The target is the FAD-binding FR-type domain of the probable dihydroorotate dehydrogenase B (NAD(+)) electron transfer subunit from Methanocaldococcus jannaschii. The binder is a 123-residue nanobody (VHH).

Target sequence: EKPVICRIKEIIEESPTVKTFVVDKDFDFKPGQFAMLWLPGVDEKPFGFSSKNSFSVARVGEFTKKMHELKEGDIIGVRGPYGTYFEP

Starting design: QVQLVESGGGLAQAGGSLRLSCAASGRLSGIEQMAWFRQPPGKEREFVAAGAWSGDSTYYADSVKGRFTISRDNAKNTVYLQMNSLKPEDTAVYYCAALKSVLGNRHPLDMYWGQGTQVTVSS

The site combines target strand residues (F34, M36, P46 to G48, S56 to A58, R79), loop residues (E1, P3, G32, Q33, V60, P81 to F86) and helical T64. Numbering runs sequentially along each chain and follows no antibody scheme.

All structures and outcomes here are computed, not measured. Each design makes one or two swaps in the baseline, the best binder so far, which is initially the starting design.

## Design 1: Y59->P

Y59, in the binder's CDR2, lies against target Y82, G83 and Y85. The prediction for Y59->P is a much worse binder. The variant cannot be placed reliably on the target. Proline removes the aromatic ring and a backbone NH, so it may cost both packing and local structure.

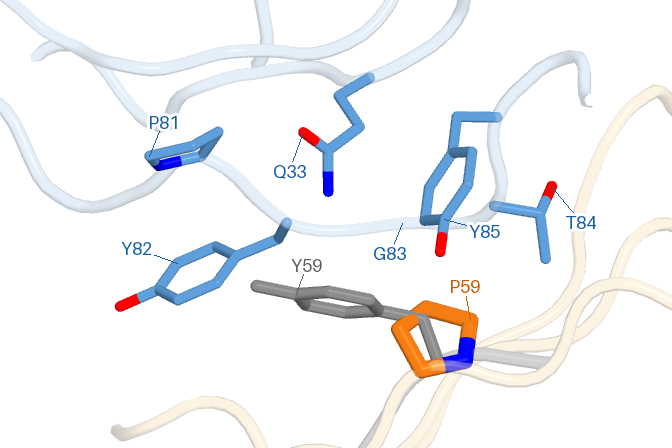
Y59->P laid onto the baseline pose near target Y82, G83 and Y85, with the old side chain gray, the new one orange and target residues blue. Throughout, dashed lines are the polar contacts of just the one model drawn; some don't hold up in repeat predictions, and the text doesn't count them.

## Design 2: Q33->N

Binder Q33, in CDR1, rests on target F34 and G83 and hydrogen bonds to both the backbone and side chain of T84. Should Q33->N be made, recognition of the target is expected to deteriorate sharply. The new contacts are uncertain. Asparagine keeps the amide but is one methylene shorter, which may put those bonds out of reach.

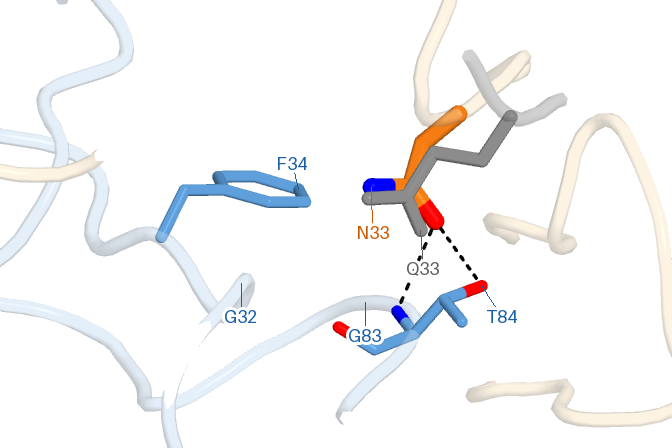
Q33->N with target G32, F34, G83 and T84.

## Design 3: L109->N

L109, in the binder's CDR3, contacts target F34 and P46 and shares a backbone hydrogen bond with P46. L109->N leaves the nanobody a weaker predicted binder. No dependable arrangement emerges, but a polar amide is probably a poor substitute for leucine against two nonpolar rings.

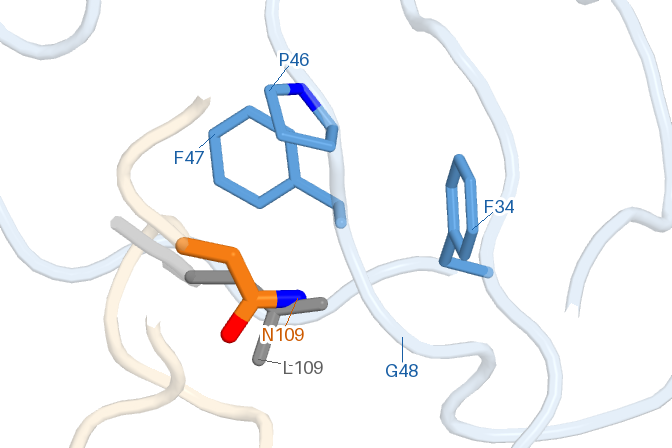
L109->N beside target F34, P46, F47 and G48.

## Design 4: A50->L

Binder A50, in CDR2, sits against target G83. Under the A50->L variant, interaction with the target is predicted to be strongly disfavoured. Where the leucine would lie is unclear. Glycine lets a partner come very close to its backbone, so the space probably fits a methyl group and little more.

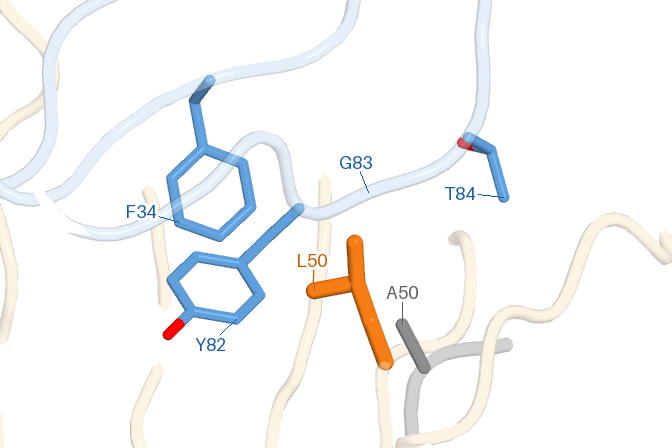
A50->L with target F34, Y82, G83 and T84.

## Design 5: Q33->T

Consider Q33->T, which replaces the CDR1 glutamine touching target F34, G83 and T84, and which greatly worsens modelled binding. The complex is too uncertain to read contacts from. Threonine can hydrogen bond, but its short, branched side chain likely cannot span the distance to target T84.

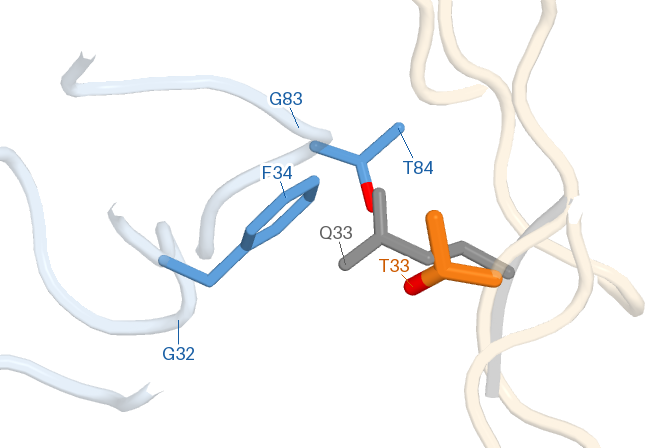
Q33->T laid onto the baseline pose, with target G32, F34, G83 and T84.

## Design 6: Q33->M and P108->L

Binder Q33 hydrogen bonds to target T84, while P108 in CDR3 nestles against target F47, V60 and T64. Once Q33->M and P108->L are made, the computed interaction is severely undermined. Neither new residue can be located with confidence. Methionine has roughly glutamine's length without its amide, and leucine frees a backbone that proline restrains. Either swap, or both, could be responsible.

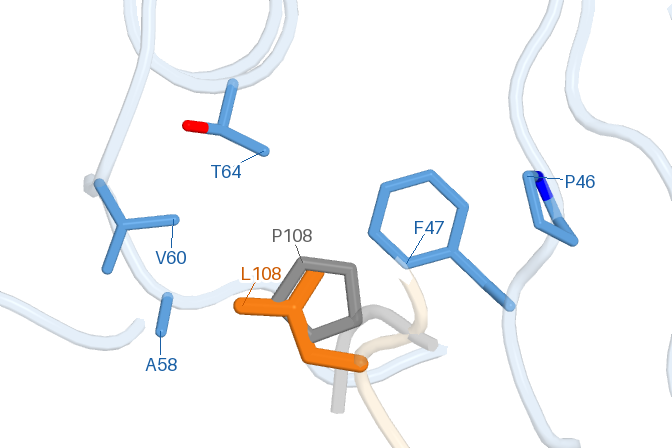
P108->L with target P46, F47, A58, V60 and T64.

## Design 7: T58->Q

Binder T58, in CDR2, only grazes target T84. T58->Q comes out as a much worse binder in the prediction. It has no trustworthy pose, and so slight an original contact does not explain the loss. The branched threonine may help support the strand carrying binder S57 and Y59.

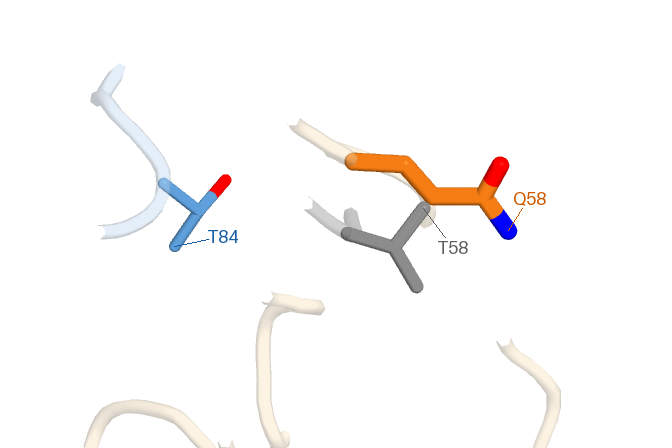
T58->Q near target T84.

## Design 8: A50->V and H107->S

Binder A50 meets target G83, and H107 in CDR3 lightly brushes target F47, S56 and A58. Should A50->V and H107->S be made together, predicted recognition deteriorates greatly. The binding geometry is left unresolved. Crowding by valine would agree with the result for A50->L, although the serine's share cannot be separated out.

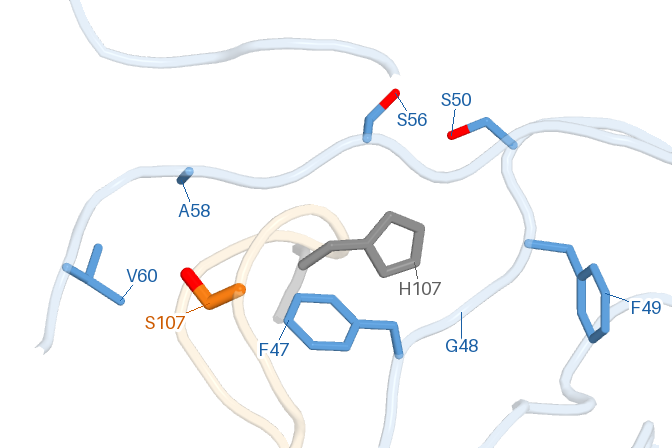
H107->S among target F47, G48, S50, S56 and A58.

## Design 9: S57->N and T58->S

In CDR2, binder S57 leans on target T84, which its neighbour T58 hardly reaches. S57->N with T58->S leaves a binder that is expected to be weaker. No reliable contacts can be assigned. Asparagine may be too large beside target T84, or serine may support the strand less well than threonine.

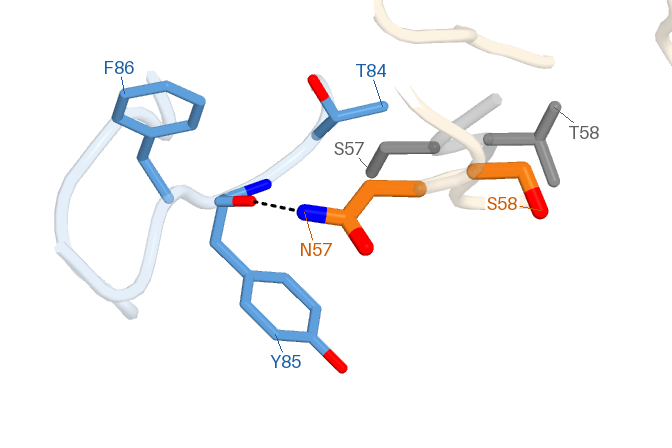
S57->N and T58->S with target T84, Y85 and F86.

## Design 10: A52->I

Binder A52, also in CDR2, makes marginal contact with target T84. Under A52->I, the modelled interaction is heavily disfavoured. The nanobody finds no convincing placement. A light contact need not mean spare room, and isoleucine may crowd the target loop or the binder's own neighbouring residues.

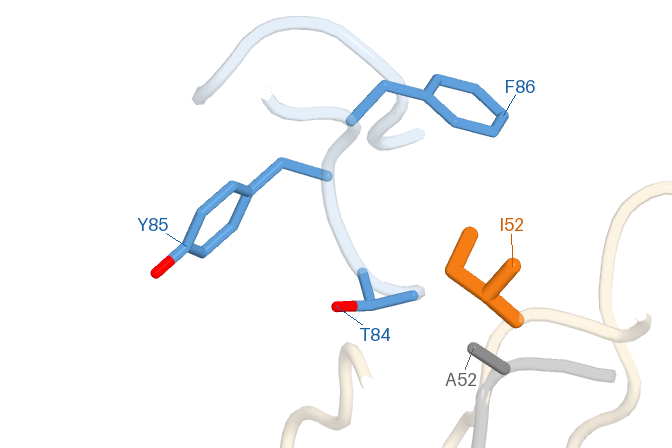
A52->I beside target T84, Y85 and F86.

## Design 11: A50->L and Y59->W

Binder A50 and Y59 both touch target G83, and Y59 also covers target Y82 and Y85. Consider A50->L with Y59->W, a pair predicted to worsen binding greatly. The resulting interface is undetermined. Since A50->L already does large harm alone, this design says little about whether tryptophan is tolerated.

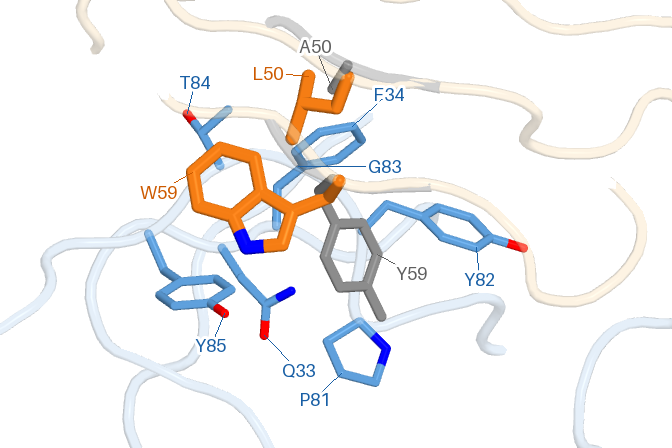
Y59->W and A50->L laid onto the baseline pose, with target F34 and P81 to Y85.

## Design 12: A50->I

This swap puts isoleucine where the binder's alanine meets target G83. Once A50->I is made, the predicted interaction is badly undermined, and no clear pose remains. Leucine, valine and isoleucine all appear here in much poorer designs, which suggests a size limit that added hydrophobicity cannot offset.

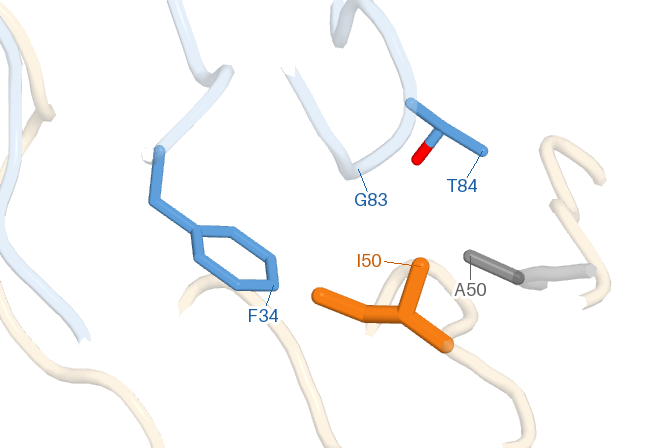
A50->I with target F34, G83 and T84.

## Design 13: P108->D

Binder P108 lies against target F47, V60 and T64. For P108->D, the prediction is a better binder, and the swap joins the baseline.

D108 contacts target A58 and hydrogen bonds to its backbone. Nearby contacts change too: binder R106 and H107 each gain a backbone-to-backbone hydrogen bond with target G48, and H107 settles against target S50, while binder L109 loses its backbone bond to target P46. Replacing the rigid proline with a polar residue probably lets CDR3 align with the target strand, a gain that seems to outweigh the lost contacts.

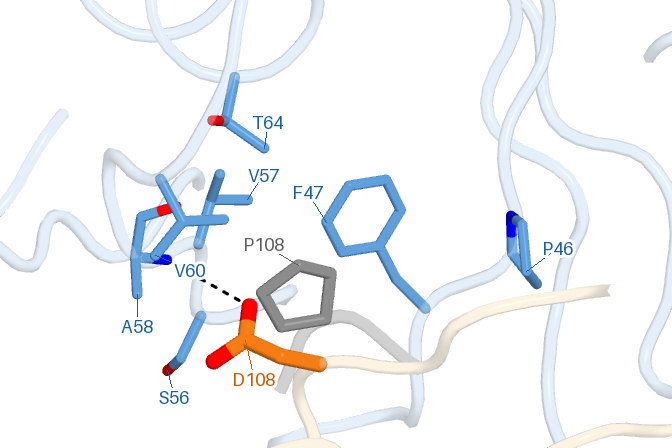
P108->D with target F47, A58, V60 and T64.

## Design 14: R106->P

In the new baseline, CDR3 residue R106 lies against target G32 and F86 and pairs its backbone with target G48. Should R106->P be made, recognition is expected to deteriorate, so arginine stays. P106 keeps no persistent contact with the target, and binder H107 loses its packing against target S50. Proline lacks both arginine's reach and a backbone NH, and its ring likely bends the loop away from the strand.

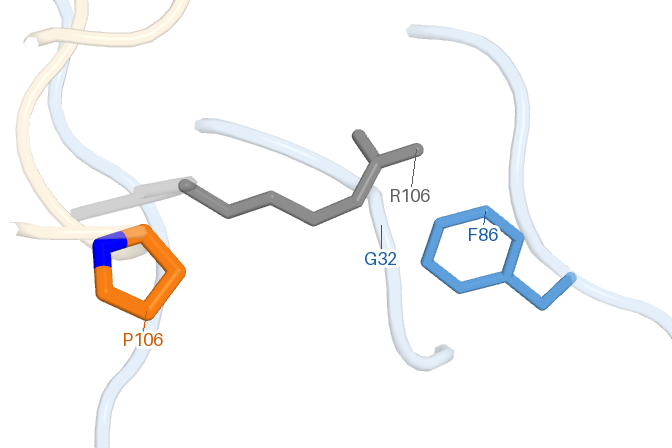
R106->P with target G32 and F86.

## Design 15: S57->T and T58->V

Binder S57 rests on target T84 and, in this baseline, hydrogen bonds to the backbone of target Y85. Binder T58 just skims target T84. S57->T with T58->V leaves the nanobody a far weaker binder by prediction, and neither swap is kept. Its position on the target is ambiguous. The extra methyl at binder position 57 may crowd the contact, or position 58 may need the hydroxyl that valine lacks.

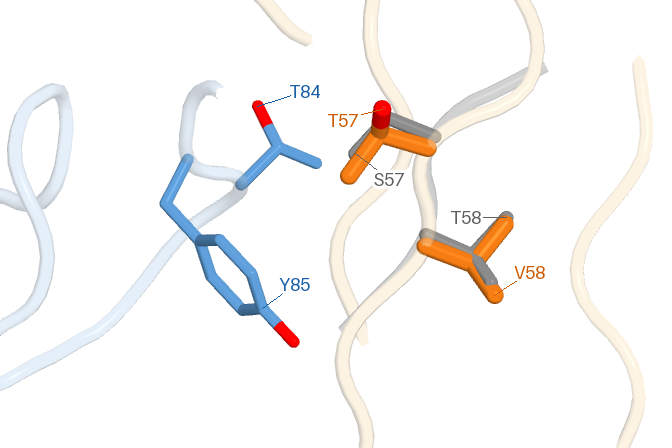
S57->T and T58->V beside target T84 and Y85.

## Design 16: H107->T and D108->Q

Binder H107 pairs its backbone with target G48, hydrogen bonds to target S50 and touches both S50 and S56. Binder D108 contacts target A58 and bonds to its backbone. Once H107->T and D108->Q are made, the predicted interaction is greatly strengthened, and both enter the baseline.

T107 keeps only the backbone bond to target G48. Q108 retains both interactions with target A58 and adds packing against target F47. Elsewhere, binder A52 closes onto target T84, binder L99 reaches target P46, and binder R106 gains a hydrogen bond to the backbone of target T84. Glutamine is longer than aspartate, neutral, and able to donate as well as accept hydrogen bonds, which may suit exposed backbone beside an aromatic ring. Threonine may favour an extended loop. Neither swap is tested alone, so the gain belongs to the pair.

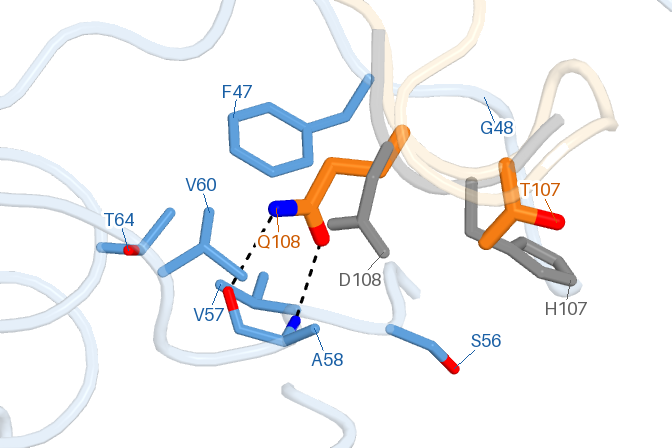
D108->Q and H107->T with target F47, G48, S56 and A58.

## The resulting binder

Design 16 is the best overall, with a confidently modelled interface and much better predicted binding than the start. It differs from the starting design by H107->T and P108->Q.

Final sequence: QVQLVESGGGLAQAGGSLRLSCAASGRLSGIEQMAWFRQPPGKEREFVAAGAWSGDSTYYADSVKGRFTISRDNAKNTVYLQMNSLKPEDTAVYYCAALKSVLGNRTQLDMYWGQGTQVTVSS

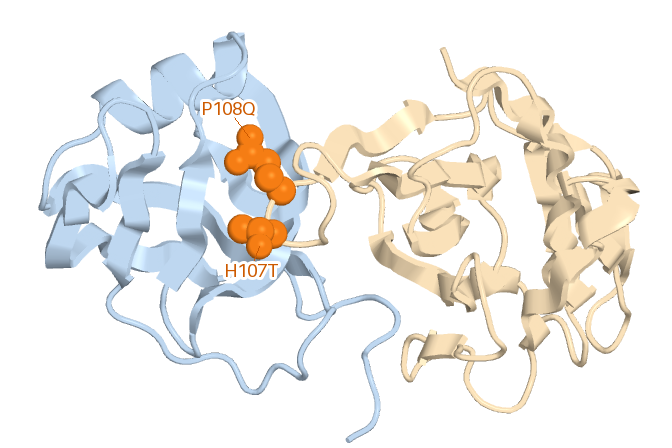
The whole final complex, with the target pale blue, the binder pale orange and the changed side chains, T107 and Q108, as orange spheres.

## What this target wants

Along the target's Y82 to Y85 loop, the predictions favour the original close fit: binder Q33 with an amide long enough to reach target T84, small side chains at A50, A52 and S57, threonine at 58, and the Y59 ring. Around target F34, M36 and P46, they favour nonpolar cover from binder F37, L99, L109 and M111. Framework F47 also meets target Y82, and the backbone of framework R45 bonds to target R79. Of these last six binder positions only 109 is varied, so the others are supported by modelled contacts alone.

In CDR3, the predictions favour a backbone that pairs with target G48, a long R106 reaching target G32, T84 and F86, and T107 together with Q108, which both packs and hydrogen bonds. They argue against proline at binder positions 59, 106 and 108, a shorter side chain at 33, bulk at 50 or 52, and a polar residue such as asparagine at 109. Even conservative paired swaps at 57 and 58 lower predicted binding.